# Substitutions in a minibinder against a Halobacteriales transcriptional regulator

The surface covered on this target, a transcriptional regulator from Halobacteriales, took in a glutamate-rich helix bearing a phenylalanine, the edge of a neighbouring strand, and an acidic loop near the N-terminus. A 67-residue helical minibinder lay across all three.

Target sequence, possibly one domain of the protein: MTDTDHTTEPTPEEAEYPELLLITADSQEKATEREIELAERFERGEQVPHLLNFDNPEDLRKLLTQRRLQVLRSIKNDPPMSLRRLAERLDRNPSEVVADVNLLAEYGIVYFREEGRAKAPFVPYEKITIEVDMLSAGSGRRSSASA

Starting binder: QISREKIEKFFEEIIERYEKSGGKISLLFLAFQVLIKRGFSVSFRKPYPHVFQELVRLIKEYLRRRQ

Backbone model:
Amino acid sequence: MTDTDHTTEPTPEEAEYPELLLITADSQEKATEREIELAERFERGEQVPHLLNFDNPEDLRKLLTQRRLQVLRSIKNDPPMSLRRLAERLDRNPSEVVADVNLLAEYGIVYFREEGRAKAPFVPYEKITIEVDMLSAGSGRRSSASA
Amino acid sequence: QISREKIEKFFEEIIERYEKSGGKISLLFLAFQVLIKRGFSVSFRKPYPHVFQELVRLIKEYLRRRQ
Repeated sequence: MTDTDHTTEPTPEEAEYPELLLITADSQEKATEREIELAERFERGEQVPHLLNFDNPEDLRKLLTQRRLQVLRSIKNDPPMSLRRLAERLDRNPSEVVADVNLLAEYGIVYFREEGRAKAPFVPYEKITIEVDMLSAGSGRRSSASA
Repeated sequence: QISREKIEKFFEEIIERYEKSGGKISLLFLAFQVLIKRGFSVSFRKPYPHVFQELVRLIKEYLRRRQ
């Protein structure tokens, strides 16, 4: 699909992002309840986080590997001018770094801005919080009936 | 001014992405992403564009049906 409306569009860096990215590991039922609550807070004009929820914690581990966390820290600490410059900085294979960044972008963790002919990655959040509730990780249903 | 038909197409894309992610990426943020991609000036500060308000209403209805 082509980008038929791209020439005069605002860039992602012109958007106002939430200050917080919240990553949770709740059941899908609990995550749904939280999303409704966040939407209601949003309608009241409250700032709400971007939310990622991994009801299977293995998927979170697979996303936030040591190498991808290093990529995130590098981008946040010193936003590079391009993915090639990032790969050089990390002394890693460019195709692997591109794959890492693209996966993080798919989850809304990394975004791109135009830097000349290149797209430069950036992380817009001031804070990324990973919240794992040890008591309710898949066990928050003490005979609760959900309808 | 945006048509109801276009709002419905945005919502379909939001749901498609939500389901492909297995519900990992929140619907509110997907609405934000879809609107940015289409050139809307979207902010988590007020006032919100009408299209964003409509999408949030649809999102809440969708989520409540899944409870």

All structures and changes in binding described here were computed, not measured. Each step was made on the reference, the best design up to that point, and compared with it. All substitutions were in the binder.

## Step 1: Phe44Met

Phe44, in a binder loop, rested against target Pro18, Phe42 and Val48. With Phe44Met in place, the target was predicted to be engaged better than by the reference, and the substitution was carried forward.

Methionine kept target Pro18 and Phe42, exchanged Val48 for His50, and formed a backbone-to-backbone hydrogen bond with Glu16. A flexible hydrophobic chain may have fitted between these residues more easily than a rigid ring, letting the two loops pair.

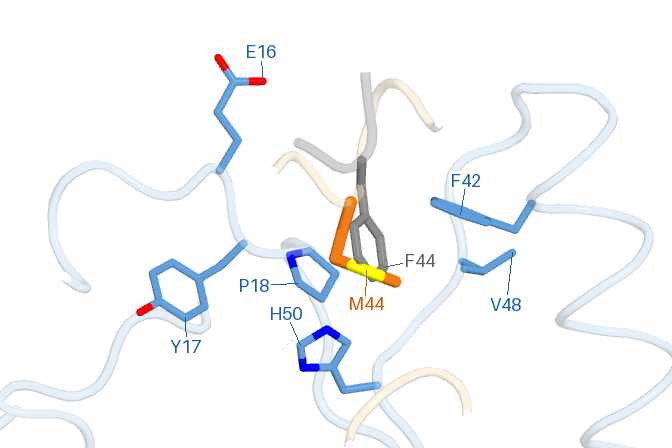
Phe44Met, with the old side chain in gray, the new one in orange, and target residues including Glu16, Pro18, Phe42 and His50 in blue. Here and below, any dashes link polar atoms that lie close in one sampled model; the text counts only contacts that most of the models share.

## Step 2: Arg64Lys

Arg64, in the binder's third helix, lay against target Ile36 and formed a salt bridge with Glu40. With lysine there, binding was judged likely to be comparable, and the reference stood. Both contacts survived, suggesting that either long, positively charged side chain could serve.

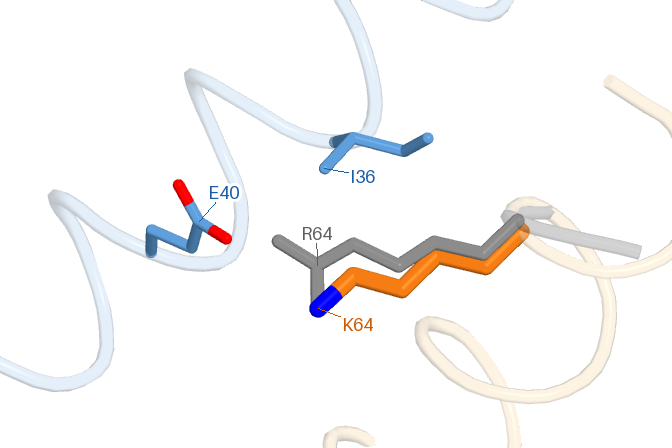
Arg64Lys beside target Ile36 and Glu40.

## Step 3: Leu27Phe/Phe40Leu

Leu27, in the binder's second helix, hydrogen-bonded through its backbone to target Glu35, while binder loop residue Phe40 only grazed target Pro10. Predicted binding after Leu27Phe/Phe40Leu was weaker, and the pair was dropped.

Both positions kept their contacts, and binder Tyr48 gained one with target Phe42. The contacts did not explain the decline, and neither substitution could be singled out.

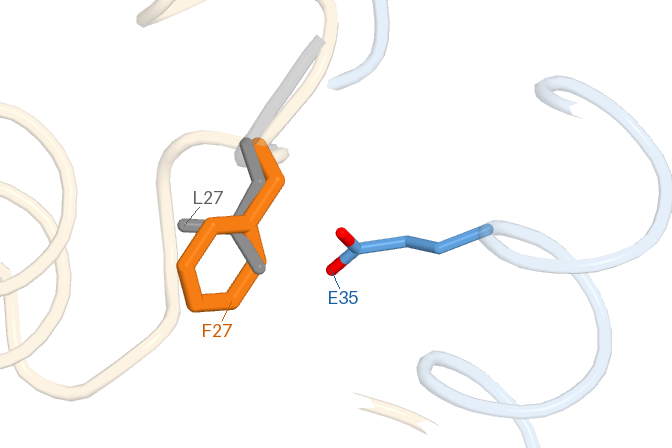
Leu27Phe beside target Glu35.

## Step 4: Arg38Asn

Arg38, in the binder's second helix, made only glancing contact with target Thr4. With Arg38Asn in place, the target was modelled as engaged about as well as by the reference, which was retained. Asparagine found no lasting partner, and binder Phe29 lost touch with target Leu21. The arginine had probably contributed little.

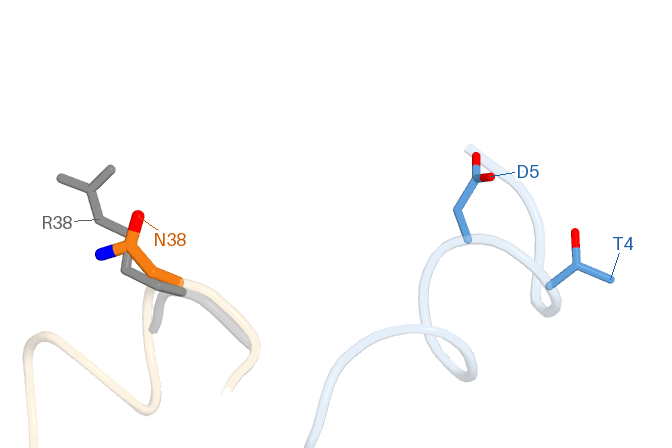
Arg38Asn with target Thr4 and Asp5.

## Step 5: Gln33Asp

Gln33, on the same binder helix, brushed target Gly108 and Tyr111. Once Gln33Asp was made, binding was expected to be comparable, so the reference stayed.

Aspartate made no steady contact. Binder Phe29 also lost its packing against target Leu21 and Leu52, and binder Ile36 against target Pro12, apparently at little cost.

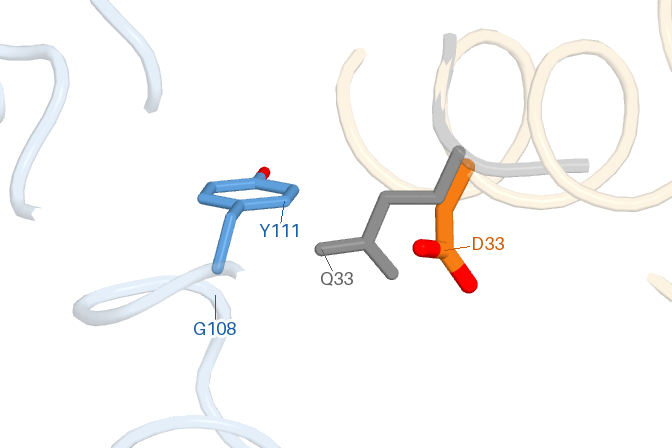
Gln33Asp with target Gly108 and Tyr111.

## Step 6: Phe29Tyr/Leu63Tyr

Binder Phe29, in the second helix, touched target Leu21, His50, Leu52 and Gly108. Binder Leu63, in the third, lay along target Thr32, Glu35 and Ile36. Computed binding after both became tyrosine was far weaker, and the pair was discarded.

Tyr29 hydrogen-bonded to target Tyr111 but left both leucines, while Tyr63 kept its neighbours. Hydrogen bonds from binder Ser26 to target Leu51 and from binder Leu27 to target Glu35 disappeared. Added bulk at either site may have displaced that stretch, outweighing the new bond.

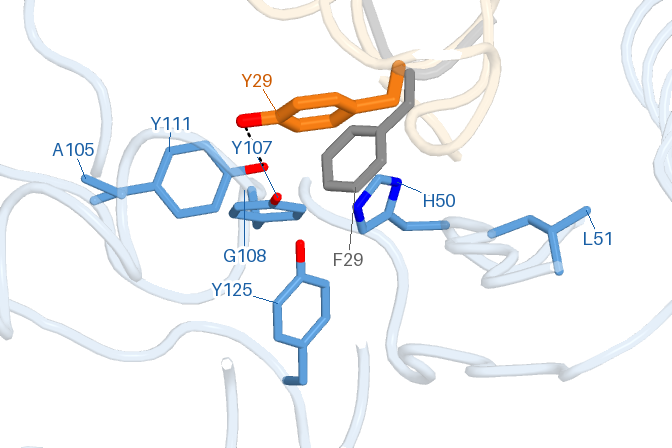
Phe29Tyr among target residues including His50, Gly108 and Tyr111.

## Step 7: Lys6Tyr/Tyr18Ala

In the binder's first helix, Lys6 scarcely reached target Asp3, and Tyr18 hydrogen-bonded to target Gln28. With Lys6Tyr/Tyr18Ala in place, predicted engagement roughly matched the reference, and neither was kept.

Neither new residue held a contact, and the backbone bond from binder Gly23 to target Gln28 also went. Bonds to this glutamine seemed dispensable, perhaps because water could replace them.

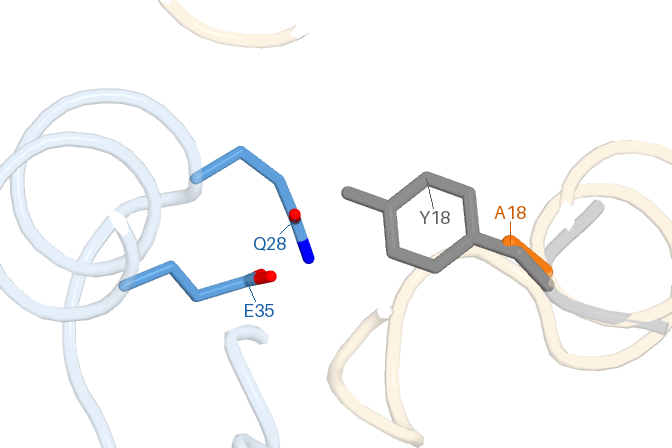
Tyr18Ala with target Gln28 and Glu35.

## Step 8: Gly23Glu/Leu27Ile

The backbones of binder Gly23, in a loop, and Leu27 hydrogen-bonded to target Gln28 and Glu35, respectively. With Gly23Glu/Leu27Ile made, binding was expected to be poorer, and the reference was unchanged.

Glu23 preserved its bond, but Ile27 hardly touched target Glu35. The branch near isoleucine's backbone may have disturbed that bond, or the added negative charge may have suited an acidic target poorly. The pair could not distinguish these explanations.

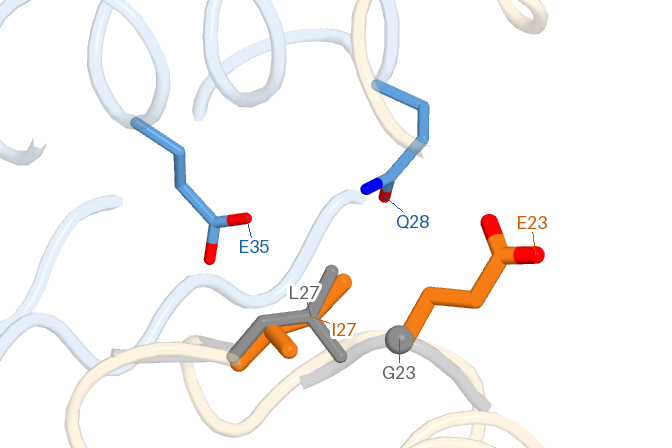
Gly23Glu/Leu27Ile with target Gln28 and Glu35.

## Step 9: Arg38Glu/Val42Ile

Binder Arg38 skimmed target Thr4, and binder loop residue Val42 paired backbones with target Glu16. Modelled binding after Arg38Glu/Val42Ile was about the same, and the pair was not adopted.

Glu38 had no steady partner, while Ile42 kept the pairing, which needs no particular side-chain atom. Binder Leu28 moved from target Phe42 to Leu38 and Ala39, and binder Met44 also left that ring. Gains and losses may have cancelled.

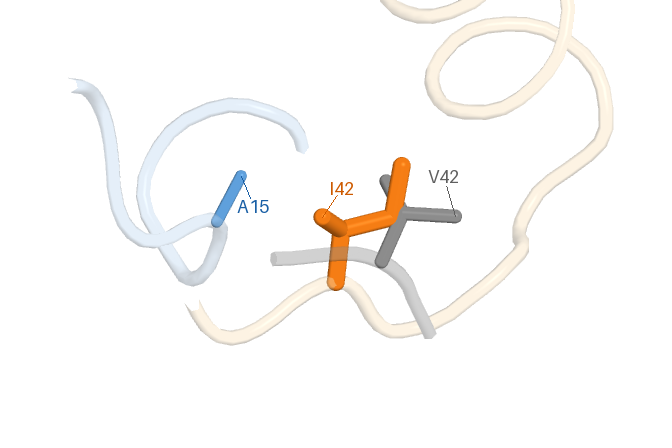
Val42Ile beside target Ala15.

## Step 10: Gly23Lys/Phe29Ala

Binder Gly23 offered only its backbone bond to target Gln28, whereas binder Phe29 spanned target Leu21, His50, Leu52 and Gly108. With Gly23Lys/Phe29Ala in place, the target was predicted to be engaged better than by the reference. Both substitutions joined Met44 in the new reference.

Lys23 leaned on target Gln28, Ala29 touched only target His50, and binder Phe32 gained contact with target Glu16. Removing the ring may have relieved crowding, or lysine may have complemented the target's negative charge. Neither was tested alone.

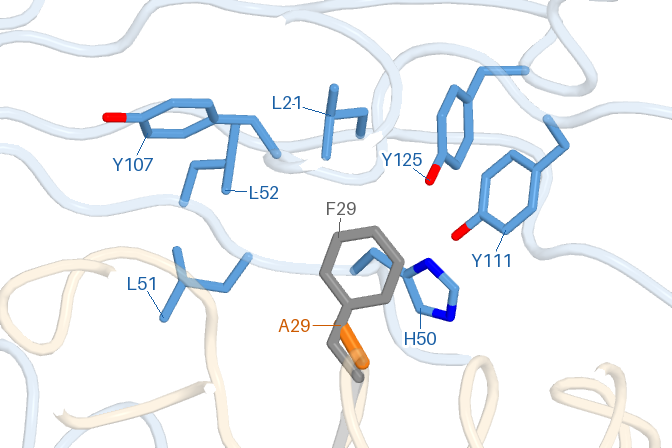
Phe29Ala among target residues including Leu21, His50 and Leu52.

## Step 11: Lys23Met/Lys60Pro

Binder Lys23 rested on target Gln28. Lys60, in the binder's third helix, lay across target Ala39, Glu40 and Glu43, forming a salt bridge with the last. Once Lys23Met/Lys60Pro was made, binding was expected to be far poorer, and both lysines were retained.

Neither replacement held a contact, the binder shifted, and its Ile25, Leu28 and Met44 all lost packing. Proline lacks the backbone hydrogen a helix needs, so distortion and the lost salt bridge were plausible causes, although Met23 may have contributed.

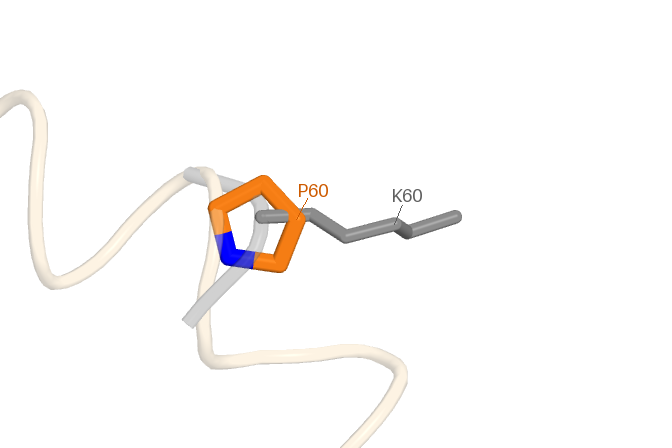
Lys60Pro, with the old binder laid onto the new pose and no target residue near enough to draw.

## Step 12: Val56Leu

Val56, in the binder's third helix, sat against target Phe42 and Glu43. Predicted binding after Val56Leu was far weaker, so valine stayed.

Leucine touched the same residues, but binder Met44 lost its backbone bond to target Glu16 and its contact with His50, and binder Ile25 left target Leu52. The longer side chain probably acted as a wedge in a closely fitted site, loosening contacts elsewhere.

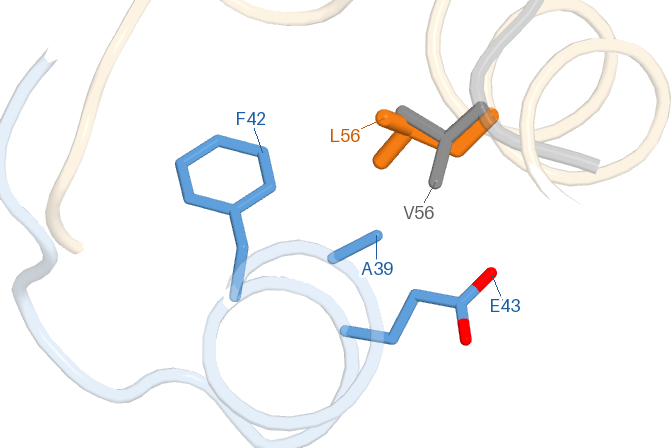
Val56Leu with target Ala39, Phe42 and Glu43.

## Step 13: Lys20Leu

Lys20, in the binder's first helix, had no persistent contact with the target. With Lys20Leu in place, computed engagement was about as good as for the reference, which stood. Leucine found no partner either, consistent with a position outside the interface.

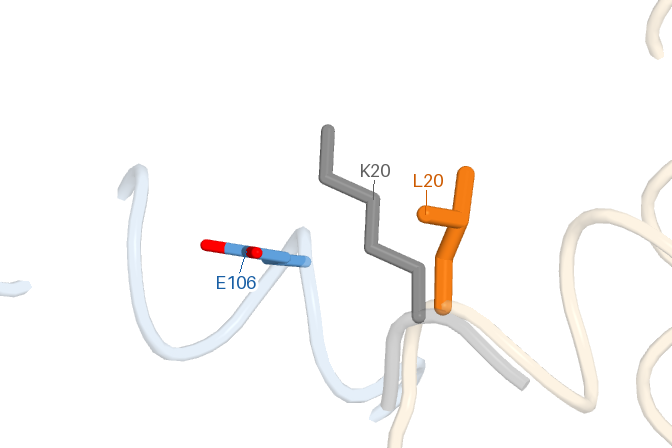
Lys20Leu with target Glu106.

## Step 14: Ile25Leu

Binder loop residue Ile25 nestled against target Leu52 and Tyr107. With Ile25Leu made, binding was predicted to be comparable, and isoleucine was kept.

Leucine held target Leu52 but not Tyr107. Among other adjustments, binder Gln33 gained a hydrogen bond to target Tyr111 while binder Ser26 lost one to target Leu51. The isomers appeared to support similarly favorable arrangements.

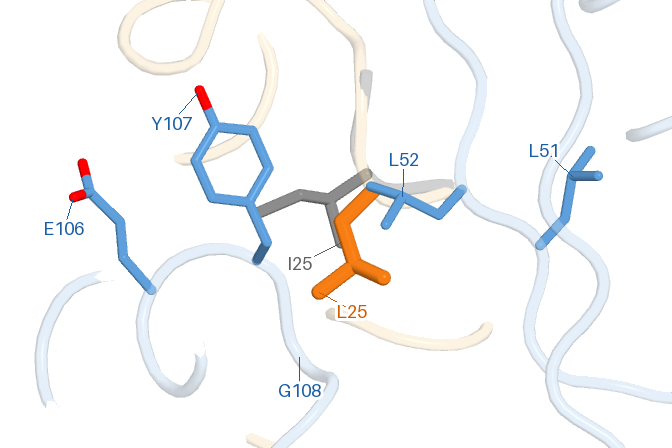
Ile25Leu among target residues including Leu51, Leu52 and Tyr107.

## Step 15: Leu28Ala/Met44His

Binder Leu28, in the second helix, and Met44 both pressed on target Phe42, with the methionine also reaching target Glu16, Pro18 and His50. Modelled binding after Leu28Ala/Met44His was far weaker, and the pair was dropped.

The variant could not be placed reliably on the target, so its contacts were unknown. Shortening one hydrophobic side chain and making the other polar may have dismantled the cluster around target Phe42.

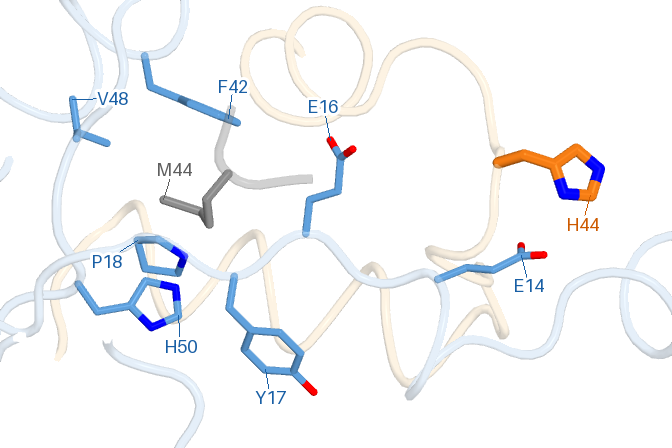
Met44His, with the variant laid onto the earlier design's pose, near target Glu16, Pro18, Phe42 and His50.

## Step 16: Leu63Gln

Binder Leu63 covered Thr32, Glu35 and Ile36 on the target helix. Once Leu63Gln was made, binding was expected to be poorer, and leucine remained.

Glutamine hydrogen-bonded to target Thr32 and Glu35 and still touched Ile36, and binder Leu28 and Arg66 gained hydrogen bonds too. These may not have repaid the cost of stripping water from an amide. A preference for a medium-sized nonpolar residue would also fit the earlier tyrosine result.

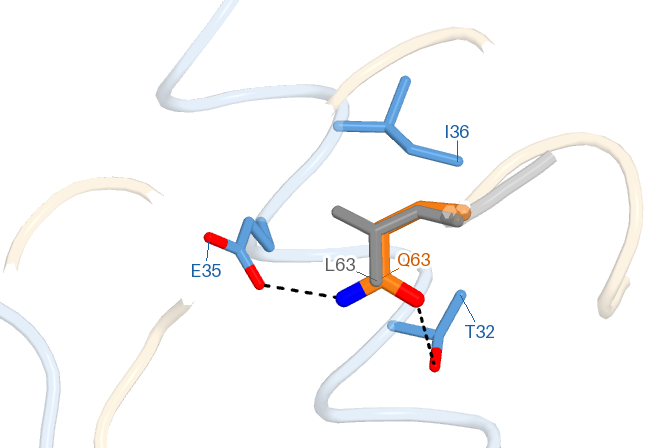
Leu63Gln with target Thr32, Glu35 and Ile36.

## Gly23Lys/Phe29Ala/Phe44Met and what the target wanted

The best design overall carried Gly23Lys/Phe29Ala/Phe44Met. It was predicted to bind far better than the starting binder, and its interface was modelled with confidence.

Final binder: QISREKIEKFFEEIIERYEKSGKKISLLALAFQVLIKRGFSVSMRKPYPHVFQELVRLIKEYLRRRQ

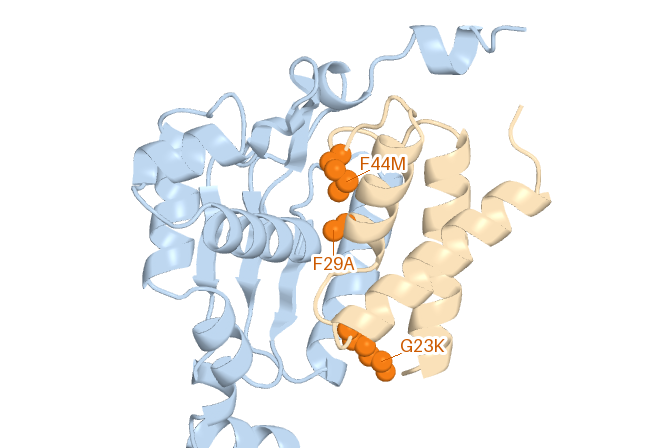
The whole final complex, with the target in pale blue, the binder in pale orange, and the Gly23Lys/Phe29Ala/Phe44Met side chains as orange spheres.

The predictions favored closely fitted hydrophobic side chains around target Phe42, including binder Leu28, Met44, Phe52 and Val56. Methionine was preferred to phenylalanine at 44, valine strongly to leucine at 56, and, farther along the target helix, leucine to glutamine at 63.

Backbone pairing joined binder Lys24 and Ser26 to target Asn53 and Leu51, and binder Val42 and Met44 to target Glu16. Positive side chains at binder positions 24, 60 and 64 met target Asp59, Glu43 and Glu40, with lysine serving as well as arginine at 64. Lysine at 23 and alanine at 29 were favored as a pair, while binder positions 6, 18, 20, 25, 33, 38 and 42 tolerated the substitutions tried.

The predictions argued against extra bulk at binder position 56 and a polar residue at 63, even one that added hydrogen bonds. On the less certain evidence of paired substitutions, they also disfavored replacing Leu27, putting tyrosine at 29 or proline at 60, and removing hydrophobic surface from 28 and 44 together.